# Fitting a nanobody to a helix and a strand

Greasy side chains gain from being buried, while charged ones pay for leaving water unless they find a partner. A surface that mixes the two asks a binder to cover one kind without stranding the other. Our target, an eL8/eL30/eS12/Gadd45 domain-containing ribosomal protein from Eubacteriales, poses this problem where a helix and a strand set leucines and valines among glutamates and lysine.

The target sequence: MDVDRTENKNRVVGLREVLASLKEDKISKIYLAKDSDAAYKERVLTAALEKNVQVEVGGTSAEFAEKCGLAHNRASVVGVLKH

The starting binder, a 125-residue nanobody: QVQLVESGGGVVQPGRSLRLSCAASGSISNIVRMGWYRQAPGKQRELVASITLIFNYINYADSVKGRFTISRDNSKNTMYLQMNSLKPEDTAVYYCYAWVDDSSGPVLLNPKLYWGQGTQVTVSS

Structure prediction before any mutation:
């Protein structure tokens, strides 16, 4: 899982931020934790398919939170920004 | 390349049942989502039911919840729509569709959309 190679300024974290950035065509790739809720994953997949944006499913939300430096929150989805 | 062939449509009276089938062939190993849309004359195409295979997530349109059941037989690469308690409002052409991940690299979704040719369902007295 290459989420830890994405610099803080080159990513958005969380469903709301990823969906908003997808709508603005700012996302080049999405990482989606496999342990997240199925309805949550369905929302992400649906939005990504509409924008033809690649989704890599794998890892856990705890792993994402650790690699993104989120002390008390879990991160189930990370979007890589274009540029 | 994915080919989808629907069958099982017909004319039935209200309150009766039909079972639609969608047989998938070709490069089917990476199907991410399968499902059914329908379109009545003069209306927009609408989602009926879907299965997102990688999440085991089933979704139904509100108008068919409790009456329709989507299922899949992996050994036959066939998806089914069991339609019970049919109403005249269910009259439409029903289309099978599939989102297929056609990526060749790491596990990434690079979706392509495939449609069947449709099967007519008519519910009338």
């Amino acid at each position: 899982m290459d989420v830890d190679r994405t610099e803080n300024k080159n990513r958005v974290v969380g469903l709301r931020e990823v969906l908003a950035s997808l709508k603005e065509d700012k996302i080049s790739k999405i990482y989606l934790a496999k342990d997240s809720d199925a309805a949550y994953k369905e929302r992400v997949l649906t939005a990504a398919l509409e924008k033809n944006v690649q989704v890599e499913v794998g890892g856990t939300s705890a792993e994402f939170a650790e690699k993104c430096g989120l002390a008390h929150n879990r991160a189930s989805v990370v979007g890589v920004l274009k540029h | 390349q994915v080919q989808l062939v629907e069958s099982g449509g017909g004319v039935v009276q209200p309150g009766r049942s039909l079972r639609l089938s969608c047989a998938a062939s070709g490069s089917i190993s990476n199907i991410v989502r399968m499902g059914w849309y329908r379109q009545a004359p003069g209306k927009q195409r609408e989602l009926v039911a879907s299965i997102t295979l990688i999440f085991n997530y089933i979704n139904y349109a509100d108008s068919v919840k409790g009456r329709f059941t989507i299922s899949r037989d992996n050994s036959k690469n066939t998806m089914y729509l069991q339609m019970n308690s049919l109403k005249p409002e269910d009259t439409a052409v029903y289309y099978c569709y599939a989102w297929v991940d056609d990526s060749s690299g790491p596990v990434l979704l690079n979706p392509k959309l495939y449609w069947g040719q449709g099967t007519q369902v008519t519910v009338s007295s």

Numbering runs sequentially along each chain, with no antibody scheme. All structures here are predicted, and every verdict on binding is computed from them rather than measured.

A script picks the changes, always in the binder, and each round tests them on the parent, the best design so far. The first parent has no reliably predicted position on the target.

## 1. Is the Y57F variant predicted to bind more poorly than the parent?

Yes, it is a poorer binder in the prediction, and is dropped. The change removes a hydroxyl from an aromatic ring in CDR2, the second of the three binding loops. Neither version docks convincingly, so no contact explains the decline.

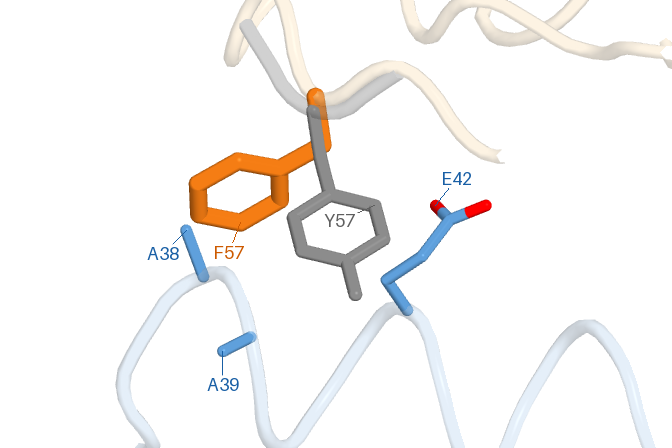
Y57F near target A38, A39 and E42, with the old binder laid onto the new pose, the old side chain gray, the new one orange and target residues blue. Throughout, dashed lines are the polar contacts of just the one model drawn; some don't hold up in repeat predictions, and the text doesn't count them.

## 2. Is the variant with T52G and Y57F predicted to be the better binder?

No, it is predicted worse, and the parent stays. Glycine removes a CDR2 side chain and may loosen the loop, but the pose remains uncertain, and Y57F already fares worse alone.

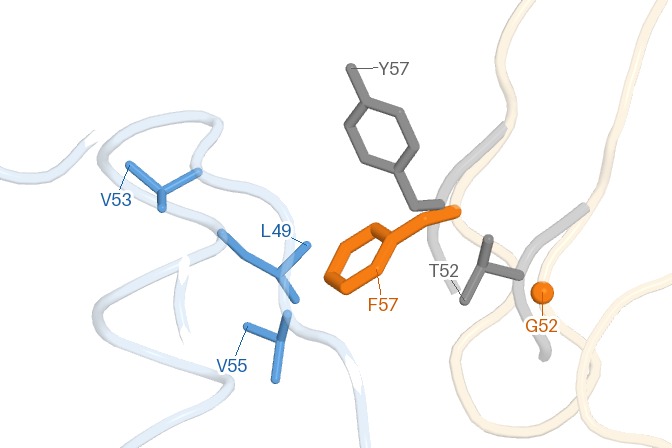
T52G and Y57F with target L49, V53 and V55, the old binder laid onto the new pose.

## 3. After R33E, is the binder expected to attach better?

No, it is expected to attach less well, so R33 stays. This reverses a charge in CDR1. An acid could be unwelcome near the target's glutamates, though without a settled pose that is a guess.

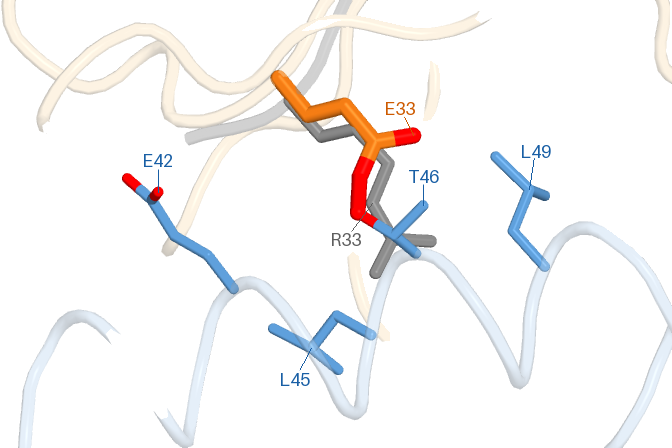
R33E with target E42, L45, T46 and L49, the old binder laid onto the new pose.

## 4. Would T52F with F55W disrupt predicted binding?

Yes, modelled binding suffers, and both are discarded. Each adds aromatic bulk to CDR2, yet the extra greasy surface brings no dependable placement on the target.

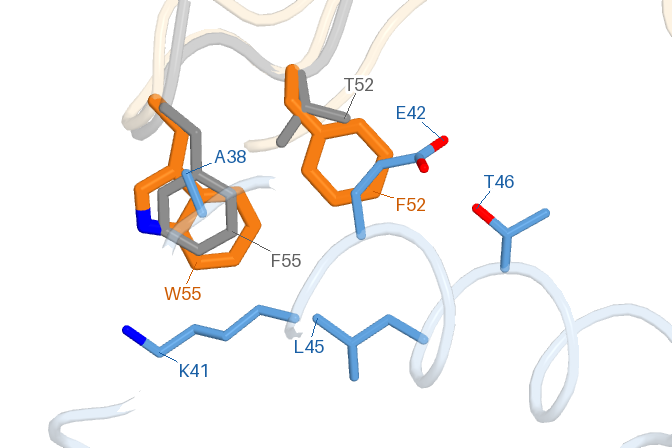
T52F and F55W with target A38, K41, E42, L45 and T46, the old binder laid onto the new pose.

## 5. Should R33I and L109Q go forward?

No, together they seem to undermine predicted binding. CDR1 trades a charge for a hydrocarbon, and CDR3 trades a hydrocarbon for an amide. The docking is still too doubtful to say which matters.

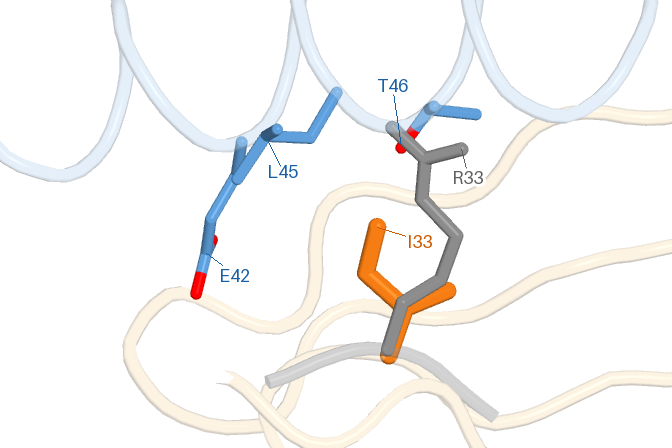
R33I with target E42, L45 and T46, the old binder laid onto the new pose.

## 6. Is the variant with V32M, L108Y and L109I a poorer binder in the model?

Yes, it is predicted to be poorer, and is set aside. One hydrophobic side chain in CDR1 and two in CDR3 change shape. With three changes and no trustworthy pose, none can be judged individually.

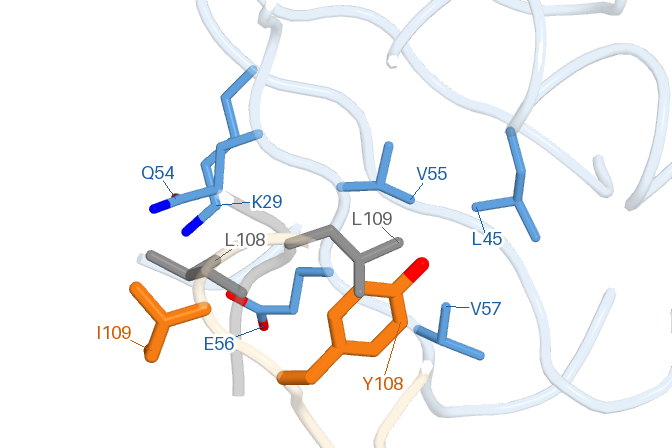
L108Y and L109I with target K29, L45 and Q54 through V57.

## 7. Is the variant with F55Y and V107Y predicted to bind better?

No, it is predicted worse and goes no further. CDR2 gains a hydroxyl, and a small branched side chain in CDR3 becomes a large ring. The binder's position stays unresolved, as does the cause.

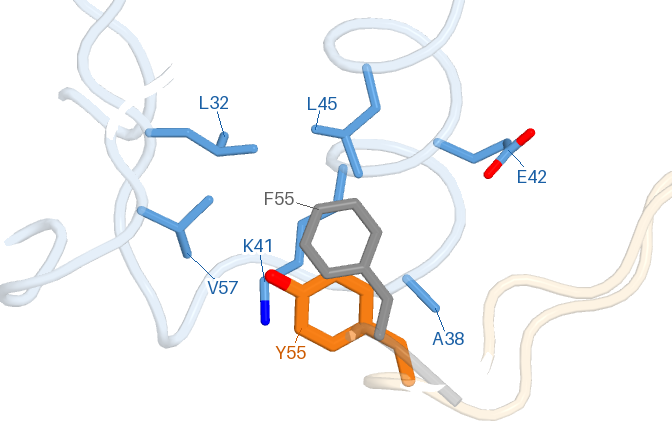
F55Y with target L32, A38, K41, E42, L45 and V57.

## 8. With T52H, F55Q and W99L, is the binder expected to attach better?

No, the model has it attaching less well, so the starting design remains the parent. Large rings disappear from CDR2 and CDR3 while a histidine arrives. Lost hydrophobic surface is a possible reason, with no firm contacts to confirm it.

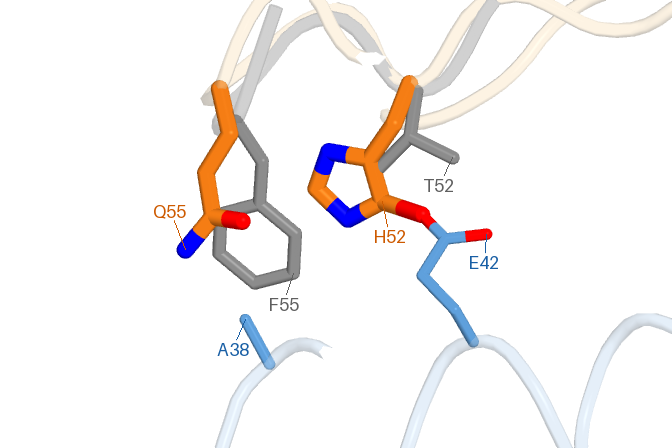
T52H and F55Q with target A38 and E42, the old binder laid onto the new pose.

## 9. Would N56D with S103T disrupt predicted binding?

No, the pair enhances it and gives us a new parent, one with a credible pose. Yet neither binder D56 in CDR2 nor T103 in CDR3 touches the target consistently. The added charge or methyl group may influence loop shape, but the contacts do not explain the gain.

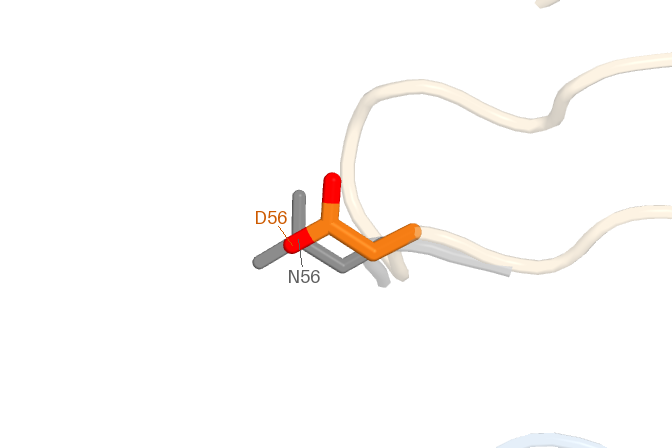
N56D, with no target residue close enough to draw.

## 10. Should D101S and L109E go forward?

Yes, they seem to boost predicted binding, and both are kept. In CDR3, binder L109 only rests against target Q54, whereas E109 also hydrogen-bonds to it. A carboxylate suits that amide in a way leucine cannot. Binder position 101 has no lasting contact before or after.

Other contacts shift too. Binder V32 meets target L45, binder R33 meets target T46, and binder F55 leaves target E42 and gains the greasier L32. The new hydrogen bond is therefore only one candidate explanation.

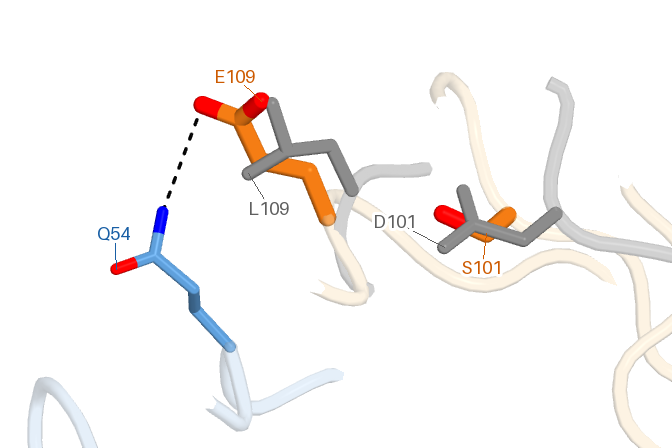
D101S and L109E with target Q54.

## 11. Is the K112R variant predicted to bind more poorly than the parent?

No, it is an equivalent binder in the prediction, and the parent stays. This CDR3 change preserves the positive charge and neither side chain engages the target steadily, which fits the flat result.

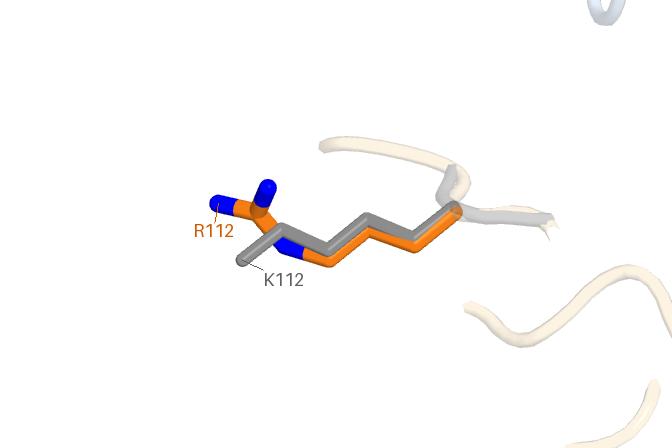
K112R, with no target residue close enough to draw.

## 12. Is the variant with I54E and Y57F predicted to be the better binder?

No, it is predicted far worse and is rejected. In the parent's CDR2, I54 lies against target L45, and Y57 covers target A38, A39 and E42. The variant loses its reliable pose altogether.

Pressing a charge against a leucine is costly, so I54E is the natural suspect. Still, Y57F alone is unfavorable in round 1 and may contribute.

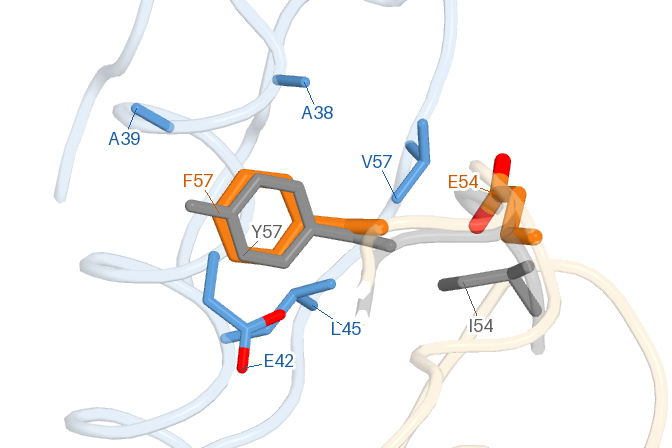
I54E and Y57F with target A38, A39, E42, L45 and V57.

## 13. After V107P, is the binder expected to attach better?

No, it is expected to attach far less well, so the valine stays. Binder V107 touches target Q54 and E56, and with proline the model can no longer place the binder with confidence.

Its CDR3 neighbors suggest why. Binder P106 and L108 form backbone hydrogen bonds with target V57 and V55, pairing the loop with the target's strand. Proline restricts backbone angles and lacks an amide hydrogen, so a second one here probably distorts that pairing.

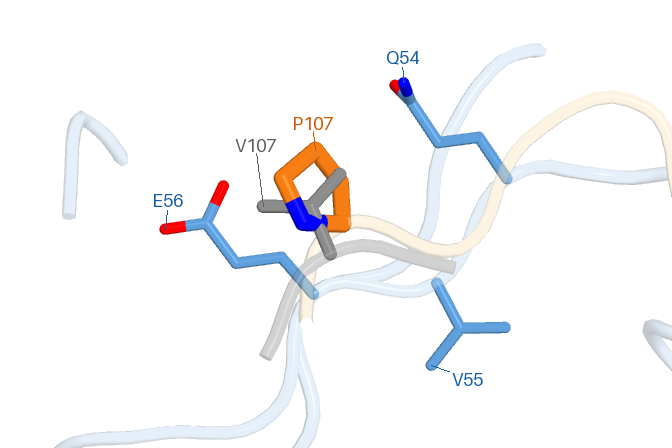
V107P with target Q54, V55 and E56.

## 14. Would F55M with P106A disrupt predicted binding?

Yes, modelled binding is weaker, and neither is kept. Binder F55 nestles among target L32, K41, L45 and V57, while methionine retains only K41. A flexible chain seems a poor substitute for a broad ring spanning helix and strand.

Binder A106 keeps proline's backbone bond to target V57 and adds packing there, and binder L108 gains target L49. However, binder V32 loses target L45, and binder V107 loses target Q54 and E56. The missing ring is a likely cause, though the changes are not tested separately.

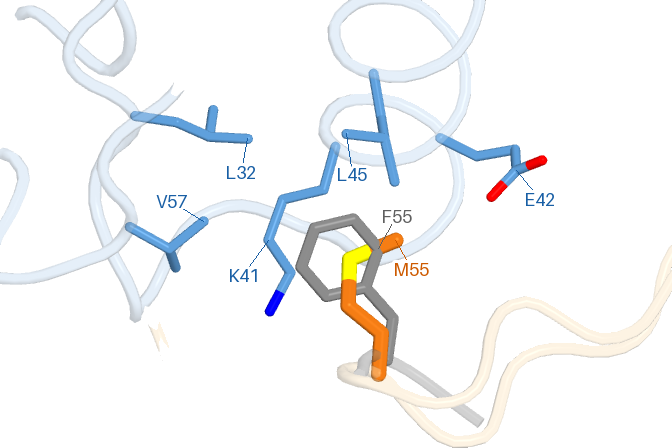
F55M with target L32, K41, E42, L45 and V57.

## 15. Should L108Y go forward?

Yes, it seems to boost predicted binding and joins the parent. The backbone bond from binder position 108 to target V55 survives, while its packing moves from V55 to V57. Binder V107 lets go of target Q54.

The longer, flat ring plausibly covers the strand's hydrophobic surface better. This change is also part of round 6's losing trio, on an earlier parent, which shows how a combination can hide a useful member.

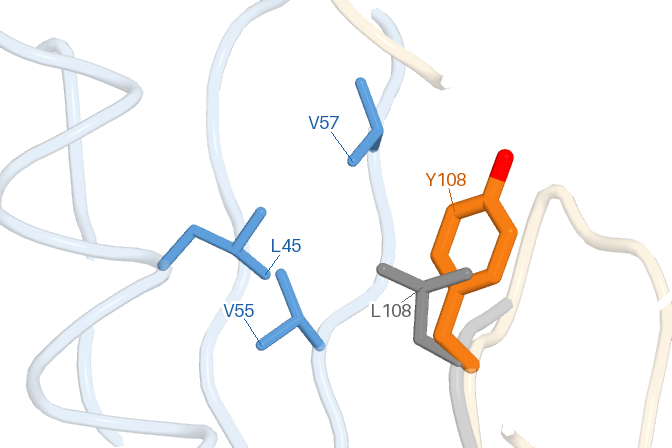
L108Y with target L45, V55 and V57.

## 16. Is the variant with Y57I, P111F and K112R a poorer binder in the model?

No, it is predicted to be better, and all three are adopted. Binder P111 touches target L49 and N52. F111 keeps both, reaches target A48 and adds a hydrogen bond to N52 involving the backbone. A larger hydrophobic face suits the alanine and leucine at this end of the helix.

At the other end, binder I57 retains target A38 and E42 and trades A39 for K41. Binder T52 now leans on target E42, binder N59 hydrogen-bonds to it, and binder E109 packs against target Q54. Packing lapses between binder V32 and target L45, and between binder R33 and target T46.

Binder R112 has no steady contact and is neutral alone in round 11, so the other two changes probably drive the gain.

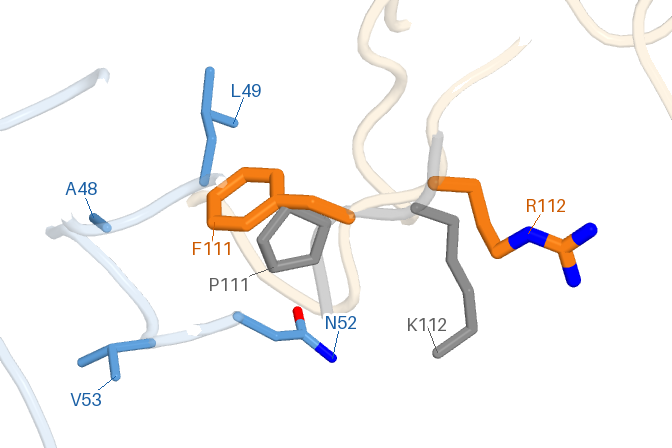
P111F and K112R with target A48, L49, N52 and V53.

## 17. Is the variant with R33S and Y108F predicted to bind better?

No, it is predicted worse, and the parent stands. Binder R33 forms a salt bridge with target E42, lies along L45 and hydrogen-bonds to T46. Serine gives up all three and merely grazes target L49, although binder V32 regains target L45.

Binder F108 preserves tyrosine's contacts with target V55 and V57. That points to the lost arginine, in line with the poorer results in rounds 3 and 5.

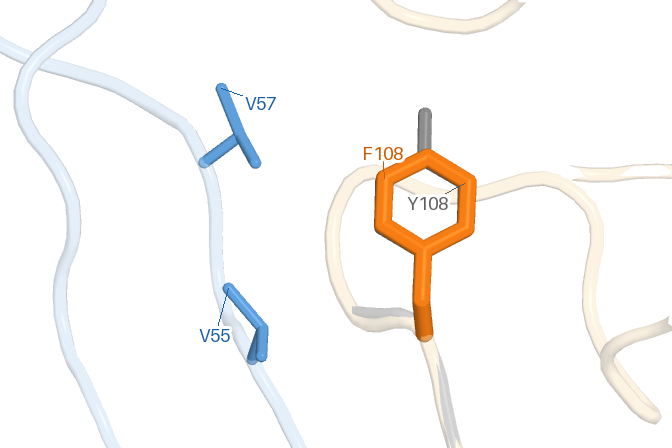
Y108F with target V55 and V57.

## What this target wants

The best design is the one from round 16, carrying N56D, Y57I, D101S, S103T, L108Y, L109E, P111F and K112R. It has a confidently modelled interface and is predicted to bind far better than the start.

Its sequence: QVQLVESGGGVVQPGRSLRLSCAASGSISNIVRMGWYRQAPGKQRELVASITLIFDIINYADSVKGRFTISRDNSKNTMYLQMNSLKPEDTAVYYCYAWVSDTSGPVYENFRLYWGQGTQVTVSS

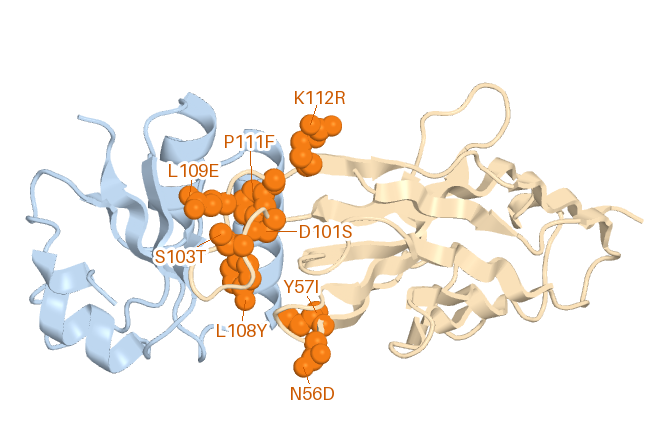
The final complex, with the target pale blue, the binder pale orange and side chains that differ from the start as orange spheres.

Along the helix, the predictions favor hydrophobic cover. Binder I54 sits on target L45, binder F55 bridges helix and strand, and binder I57 lies by target A38 and K41. Binder W99 and F111 put large rings against target L49. Amid this packing, target E42 has polar partners in the binder's long, positive R33 and its hydrogen-bonding T52 and N59.

Along the strand, they favor a CDR3 that can pair backbone to backbone, with binder P106 and Y108 bonding to target V57 and V55. An aromatic ring suits binder position 108, and E109 fits beside target Q54, though its hydrogen bond is absent from the final model.

The clearest thing to avoid in the binder is proline at 107. The predictions also disfavor replacing R33 and, on evidence from combined changes, putting a charge at 54 or replacing F55.